Mutations in an antibody Fv designed against a Paraburkholderia integrase

The target is an integrase from Paraburkholderia, possibly a single domain of it. The site is a largely helical surface that mixes aromatic and aliphatic side chains with acidic and other polar ones. All structures here are predicted, and every binding outcome is computed from them rather than measured.

Target sequence: MSASHAPAVHRSAAELRLAFKTLTAHHLPRVVALDKFDSLWDEVNRAATSASATAGITEYVALLKEMQLWYTEELKGPP

Starting Fv: VH: QVQLQQSGAELMKPGASVKISCKATGYTFTYYYMAWVKQRPGHGLEWIGEISPRSGSTNYNEKFKGKATFTADTSSNTAYMQLSSLTSEDSAVYYCARLRPPFTIMDYWGQGTTLTVSS VL: DIQMTQTTSSLSASLGDRVTISCRASQDISDLLNWYQQKPDGTVKLLIYYANSLESGVPSRFSGSGSGTDYSLTISNLEQEDIATYFCQQFLSFPRTFGGGTKLEIK

A model of the two together, with the target as the first chain:
């Protein structure tokens, strides 16, 4: 038997932050990095939508801002 | 320079379908999302949704699911929005807008396409 | 959905005036707000992003301020070319939502 209870609709902010750090640490080819960034970005936005206006949303907002900075500084924006 | 050129005005009958195009020039099409926005006369702006031309991934406003369908053609650098089962409520100006990474800021807008649905 | 309210739908001012356009969100949106200008011919352009960051090429007489649920766009030294409708837009959550717009006229 699979799922026992409370399946998550989306990953937590901590899980998504770990996924982002993993993405940045692997020195992937630019094209691959961009595809993974787009997928992760969409997931973070959907997770932020699901979070309430309470304490949980702050962690998603911080992650969105950090991802924007990394995209600009490390990928140098669009080629 | 960045330009988004939309297809021309459309006059349609109820029940028909229409496909509005948005041709992008002056930038790398696959690195930006494309948003679609509706404006009715005397009303504000409504976000319809967005598409990634690179992956085909979409985010739709729930209000427009089943009404709007986004596609993108990377060989022609053109995004499309199809509106189905048209009613008079679909009469509006429709804009495409480029989403600057990380895809939250509509930094360039098309000129708008006027759709009129009348019986 | 997050509602964005621009209580003033129309505003008249004189050339050279300082004008402030207000926008209120139905919940804290943590500065995740953009301002757009729509000219009478329908042309739309980005003015301000992230509540207070000025887009490149936008005159410095435009500025954004606010936090939490309350945000403002200020135009100092109003010019004829500033005749337009101004929209705020939140991007904290889906669906993205706009304020109803504030039409600025020169009297």

The prefixes H: and L: mark the binder's heavy and light chains, and unprefixed residues belong to the target. Numbering is sequential along each chain. Each step is compared with the parent, the best design up to that point.

Step 1. For the H:N59W and L:L32E variant, the predicted binding affinity declines sharply. In the parent, H:N59 in CDR-H2 hydrogen bonds to R46, and L:L32 in CDR-L1 rests against V61 and K65. The variant has no reliable pose. A bulky indole may disrupt the polar contact, or a carboxylate may sit poorly beside valine. Neither mutation is kept.

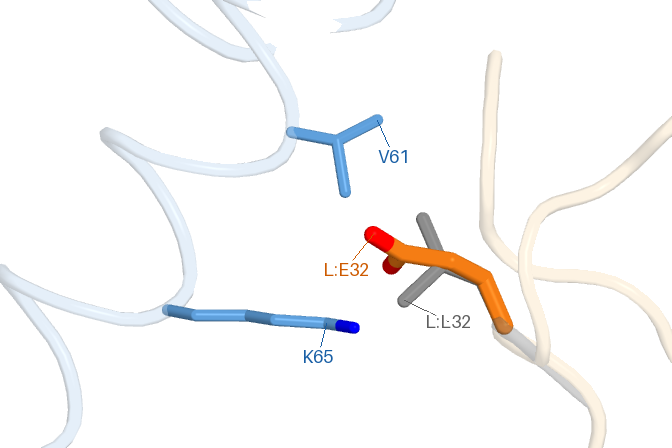
L:L32E near V61 and K65, with the variant laid onto the parent's pose, the old side chain gray, the new one orange and target residues blue. Only one of the repeated predictions is pictured each time, with dashes for its possible hydrogen bonds; the text follows the consensus of the predictions, so the two can differ.

Step 2. Once H:Y33I is made, the modelled interaction with the target is severely undermined. H:Y33 in CDR-H1 lies against D42 and hydrogen bonds to it. The variant cannot be placed with confidence, plausibly because isoleucine is shorter and offers the carboxylate no donor. Tyrosine stays.

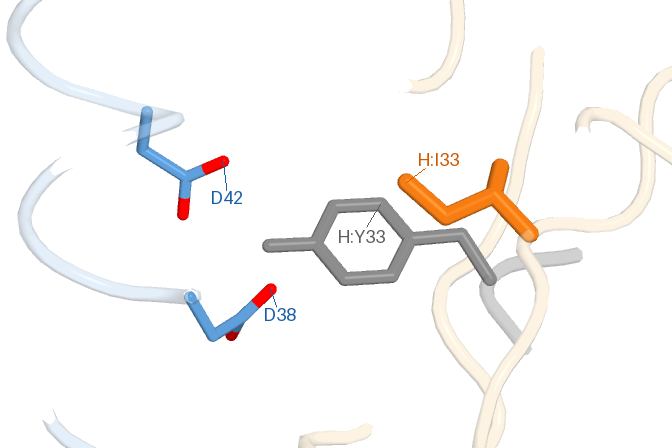
H:Y33I, shown with D38 and D42.

Step 3. For the L:S30T and L:L32Y variant, the computed strength of binding shrinks greatly. Both original CDR-L1 residues contact V61, and L:L32 also meets K65. No dependable pose emerges. Both replacements add bulk, so crowding near V61 is a possible cause. The parent stands.

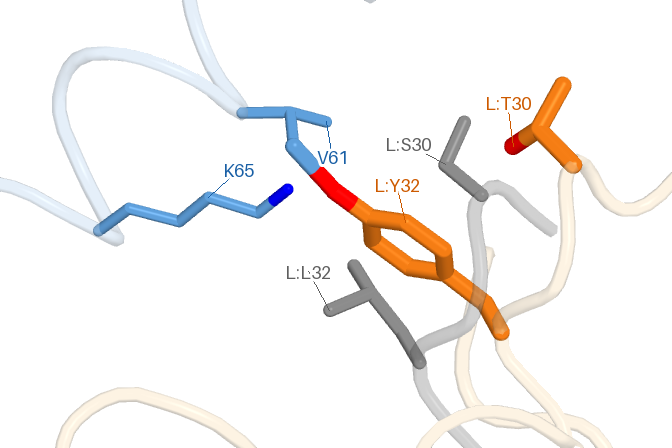
L:S30T and L:L32Y beside V61 and K65.

Step 4. Following H:Y31D and H:F103I, the binder is predicted to bind more weakly. H:Y31 in CDR-H1 covers L34, P78 and P79, while H:F103 in CDR-H3 lies against D38 and W41. The variant's pose is uncertain. Both rings are removed, and aspartate seems a poor partner for leucine and proline, but the effects cannot be separated. Both mutations are dropped.

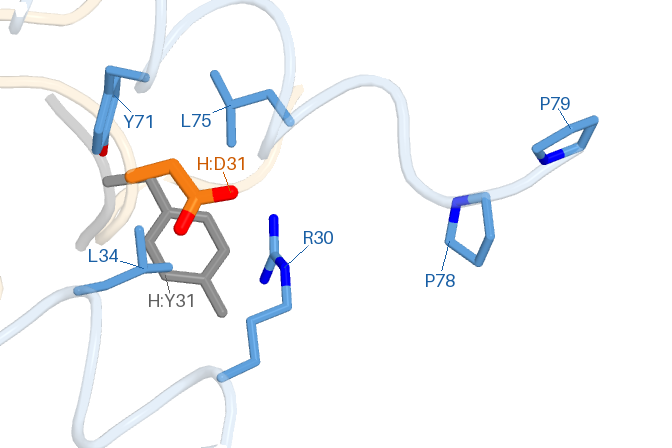
H:Y31D, with target residues including L34, P78 and P79.

Step 5. H:T28S with H:R54N is expected to weaken the complex greatly. H:T28 only grazes P79, whereas H:R54 in CDR-H2 packs against L34 and D35 and forms salt bridges with D35 and D38. No reliable pose results. Loss of the long, charged arginine is the likelier cause, though it is not isolated here. The parent is retained.

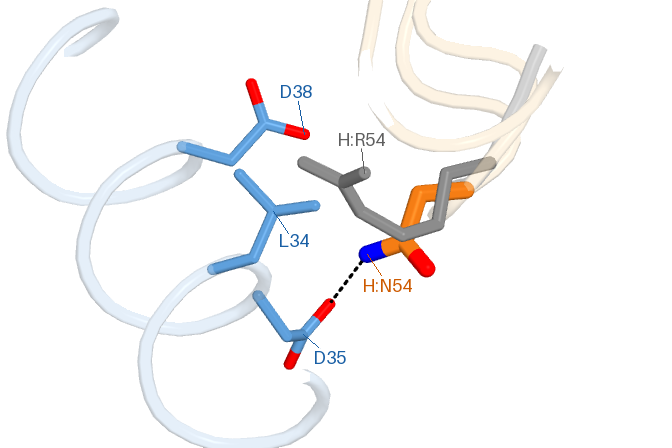
H:R54N near L34, D35 and D38.

Step 6. For the H:R100Q variant, the predicted affinity improves. The arginine in CDR-H3 has no consistent target contact, and the glutamine merely brushes Q68, so local contacts explain little. The pose shifts, however. H:Y31 gains L75 and a backbone hydrogen bond to Y71, and H:R54 bonds to the backbone of L34. Packing of H:Y31 on P79, H:Y32 on P78 and H:Y33 on D42 is lost. Removing a long, charged side chain may let the loops settle closer to the helices. This variant becomes the parent.

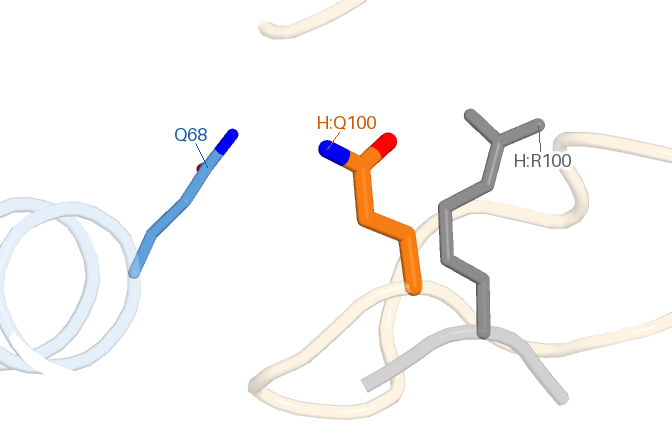
H:R100Q, shown with Q68.

Step 7. Once H:E50D and L:L92N are made, the predicted interaction is badly undermined. H:E50 in CDR-H2 makes only glancing contact with W41, while L:L92 in CDR-L3 packs against I57. The variant finds no trustworthy pose. An amide may replace that nonpolar contact poorly, although the shortened acid could also contribute. Neither is adopted.

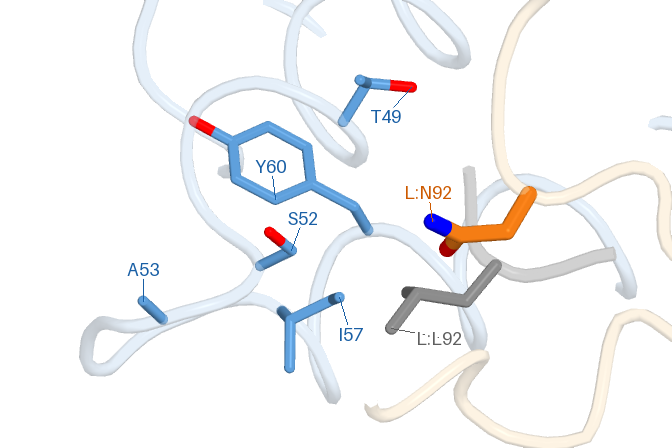
L:L92N, with target residues including T49, S52 and I57.

Step 8. For the H:Y33V and L:R96N variant, the modelled strength of binding shrinks markedly. In the parent, H:Y33 touches W41 and hydrogen bonds to D42, and L:R96 in CDR-L3 hydrogen bonds to N45. The new pose is unresolved. Valine, like isoleucine in step 2, lacks both ring and donor, and asparagine may fall short of N45. The parent stands.

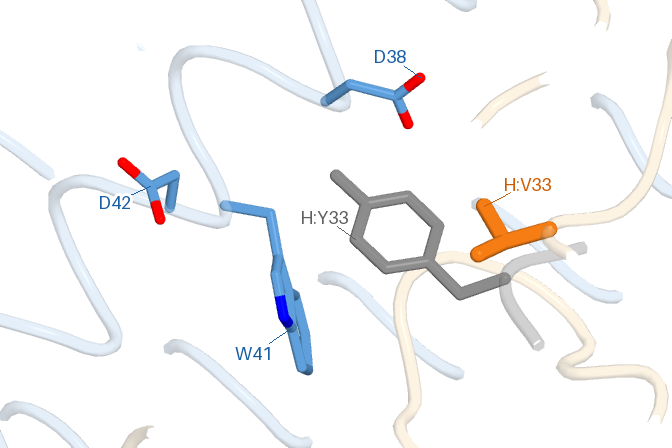
H:Y33V near D38, W41 and D42.

Step 9. Following H:Y33W and L:S93Y, the binder is predicted to bind more strongly. H:W33 hydrogen bonds to D38, replacing the tyrosine's contacts with W41 and D42. In CDR-L3, L:Y93 keeps the serine's packing on T49 and adds a hydrogen bond to S52. The pose shifts, bringing H:R54 onto V31, H:P101 onto Q68 and H:F103 onto D42, while H:P102 loses packing on W41 and Q68 and L:F94 on N45. Each new residue pairs a ring with a donor, which may suit these polar patches, but neither can be credited alone. Both are carried forward.

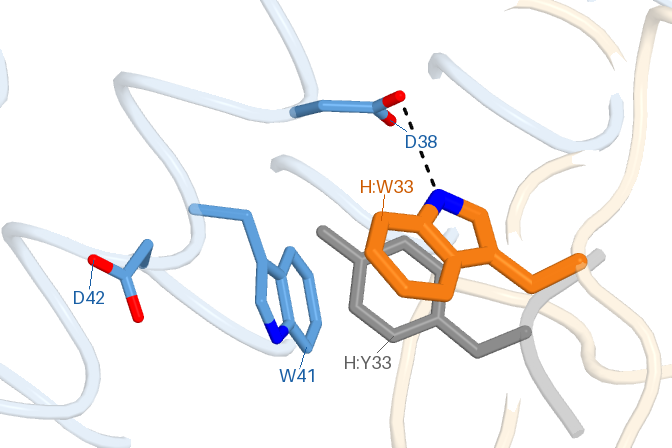
H:Y33W, shown with D38, W41 and D42.

Step 10. H:Y31V with H:W33Y is expected to weaken the complex substantially. The parent's H:Y31 packs against R30, L34 and L75 and makes a backbone hydrogen bond to Y71, while H:W33 bonds to D38. The variant has no dependable pose. Valine is probably too small to span that patch, so the result cannot be assigned to the reversion at H:33 alone. Neither change is kept.

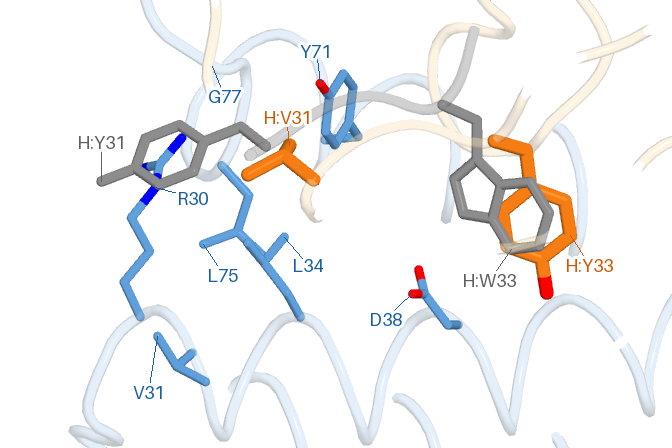
H:Y31V and H:W33Y, with target residues including R30, L34, D38 and L75.

Step 11. For the L:L32F variant, the computed affinity declines. Leucine contacts only V61, whereas phenylalanine also reaches W41, L64 and K65. H:P102 regains W41, but H:P101 loses F37, W41 and Q68. The ring seems to gain its contacts at the expense of CDR-H3, consistent with the crowding suspected in step 3. Leucine stays.

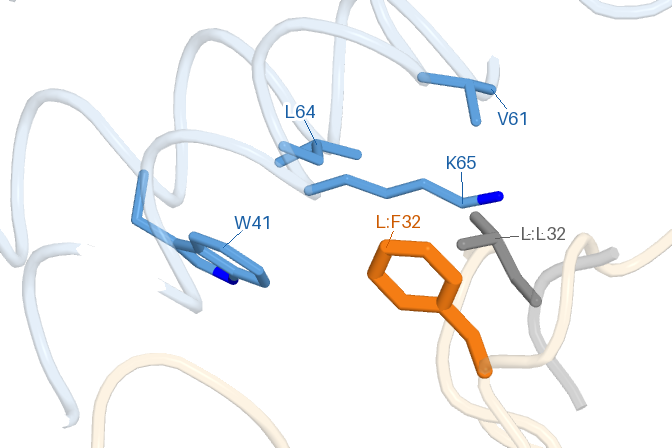
L:L32F beside W41, V61, L64 and K65.

Step 12. Once H:P101A and H:F103H are made, the modelled interaction is strengthened. Proline contacts F37, W41, Q68 and Y71, of which alanine keeps W41 and Y71. Histidine only skims W41 and D42, where phenylalanine packs, and H:Q100 loses its packing on Y71. The contacts do not explain the gain, though a less constrained CDR-H3 might seat better. This variant is the new parent.

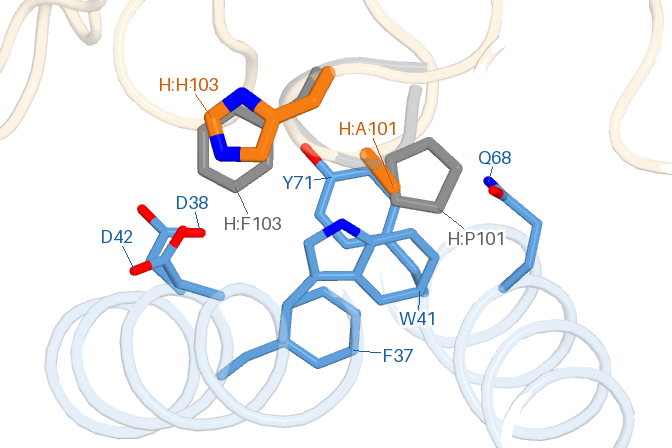
H:P101A and H:F103H, with target residues including W41, D42 and Y71.

Step 13. For the H:A101P variant, the predicted strength of binding shrinks. Alanine touches W41 and Y71, but the restored proline touches only Y71, and the pose shifts. H:Y31 loses R30, L34 and its backbone bond to Y71, moving onto P78 along with H:Y32, and H:E50 comes near the like-charged D42. With H:H103 present, alanine is therefore favored in its own right, perhaps for its small size or freer backbone. It is retained.

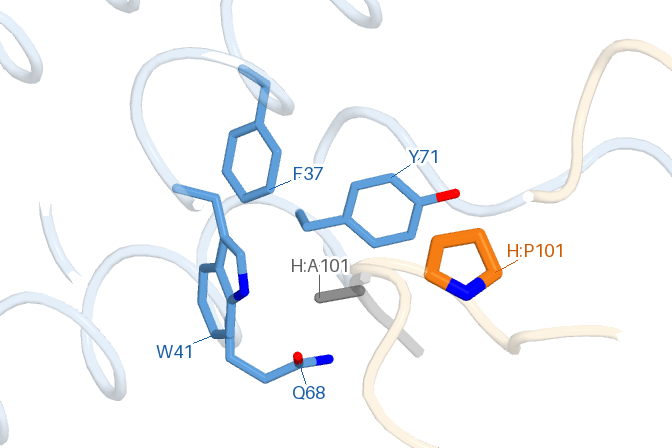
H:A101P near F37, W41, Q68 and Y71.

Step 14. Following H:Y31F and H:I105V, the binder is expected to bind more weakly. Phenylalanine keeps the tyrosine's contacts, but valine in CDR-H3 scarcely reaches Q68, against which isoleucine packs. The loop's contacts rearrange: H:A101 trades W41 for Q68, H:P102 gains Y71, H:H103 gains W41, and H:Q100 loses a hydrogen bond to T72. This points toward the shorter H:V105 without clearing H:F31. Both are dropped.

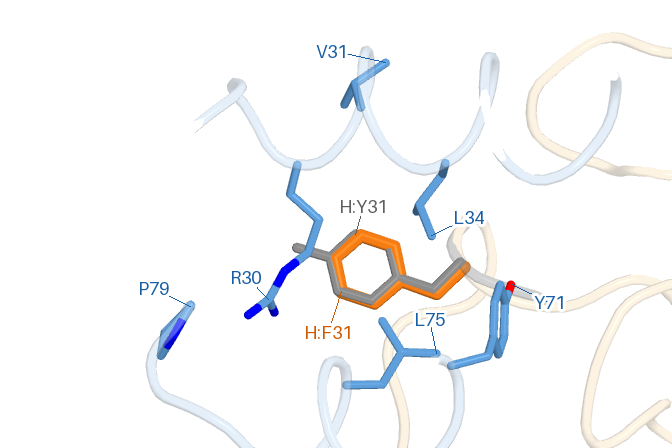
H:Y31F, with target residues including R30, L34, Y71 and L75.

Step 15. H:R54G is expected to weaken the complex severely. Arginine packs against V31 and L34 and forms salt bridges with D35 and D38, whereas glycine holds no lasting contact. H:Y31 and H:Y32 both lose L75, and H:Y32 trades Y71 for K76. New CDR-H3 packing on Y71 and T72 does not compensate. Together with step 5, this suggests that the position needs reach and positive charge. Arginine stays.

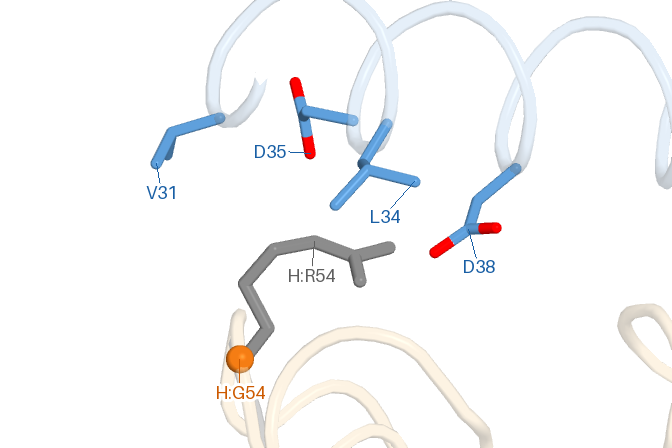
H:R54G, shown with V31, L34, D35 and D38.

Step 16. For the H:Y31A variant, the predicted affinity declines steeply. The backbone hydrogen bond to Y71 survives, but packing against R30, L34 and L75 disappears. H:Q100 also loses its bond to T72 and H:I105 its contact with Q68, while L:Y50 gains a bond to Q68. The ring's coverage thus appears important, in line with steps 4 and 10. Tyrosine is kept.

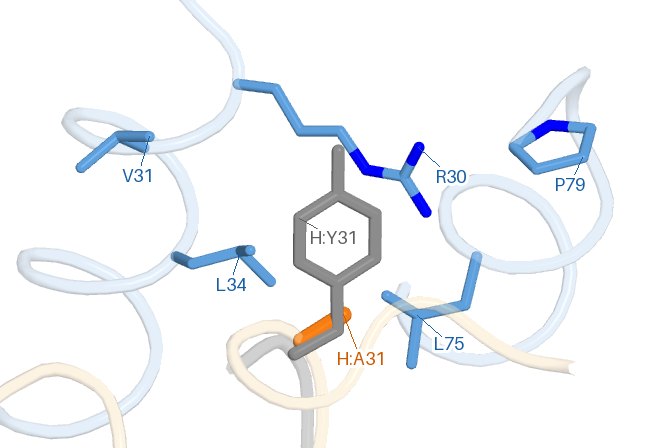
H:Y31A, with target residues including R30, L34 and L75.

Step 17. Once H:Y32Q and L:F94Y are made, the computed interaction is undermined. H:Y32 in CDR-H1 packs against Y71 and L75, whereas glutamine just brushes Y71 and K76. Either ring at L:94 only grazes N45. H:H103 gains W41 and L:S30 gains V61, but H:Y31 loses L75, H:A101 loses W41, L:Y93 loses its bond to S52, and H:R98 approaches the like-charged K76. Loss of the H:Y32 ring is the more plausible cause, though it is not tested alone. The parent stands.

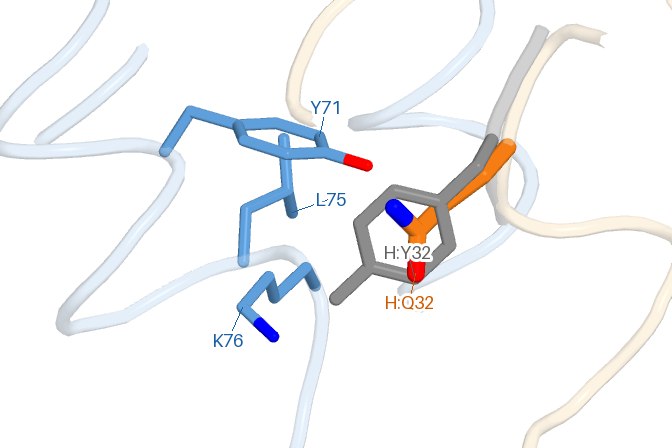
H:Y32Q near Y71, L75 and K76.

Step 18. For the L:S30F variant, the predicted strength of binding stays about the same. Serine touches I57, and phenylalanine adds V61. H:A101 gains F37 and L:Y50 bonds to Q68, but L:Y93 loses its bond to S52. These changes may offset one another, and the mutation is not carried forward.

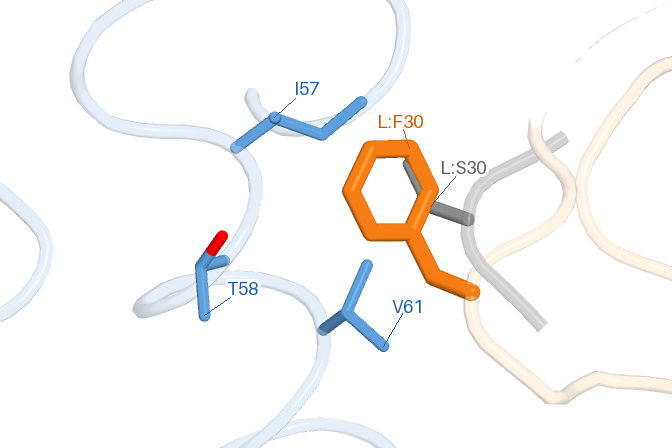
L:S30F beside I57, T58 and V61.

The best design overall is that of step 12, carrying H:Y33W, H:R100Q, H:P101A, H:F103H and L:S93Y. It is predicted to bind far better than the starting Fv, with a moderately confident interface.

Final Fv: VH: QVQLQQSGAELMKPGASVKISCKATGYTFTYYWMAWVKQRPGHGLEWIGEISPRSGSTNYNEKFKGKATFTADTSSNTAYMQLSSLTSEDSAVYYCARLQAPHTIMDYWGQGTTLTVSS VL: DIQMTQTTSSLSASLGDRVTISCRASQDISDLLNWYQQKPDGTVKLLIYYANSLESGVPSRFSGSGSGTDYSLTISNLEQEDIATYFCQQFLYFPRTFGGGTKLEIK

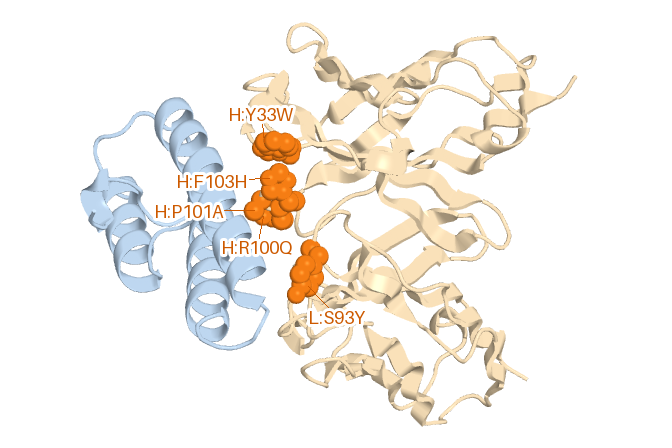
The whole final complex, with the target pale blue, the binder pale orange and side chains that differ from the start as orange spheres.

Against this target, the predictions favor a long cationic side chain at H:54 to pair with D35 and D38, and tyrosine at H:31 to cover R30, L34 and L75. They also favor an aromatic hydrogen-bond donor at H:33, facing D38 or D42. In CDR-H3 they prefer neutral glutamine to arginine at H:100, and alanine to proline at H:101 alongside H:H103, with H:P102 and H:T104 lying against W41. Support for H:Y32 on Y71 and L75, H:I105 on Q68 and L:Y93 at T49 and S52 comes only from paired mutations. Leucine suits L:32 beside V61, while L:30 tolerates a ring without benefit. The predictions disfavor truncating H:31 or H:54, placing a branched aliphatic residue at H:33, and adding bulk at L:32, where broader local contact comes with losses in CDR-H3.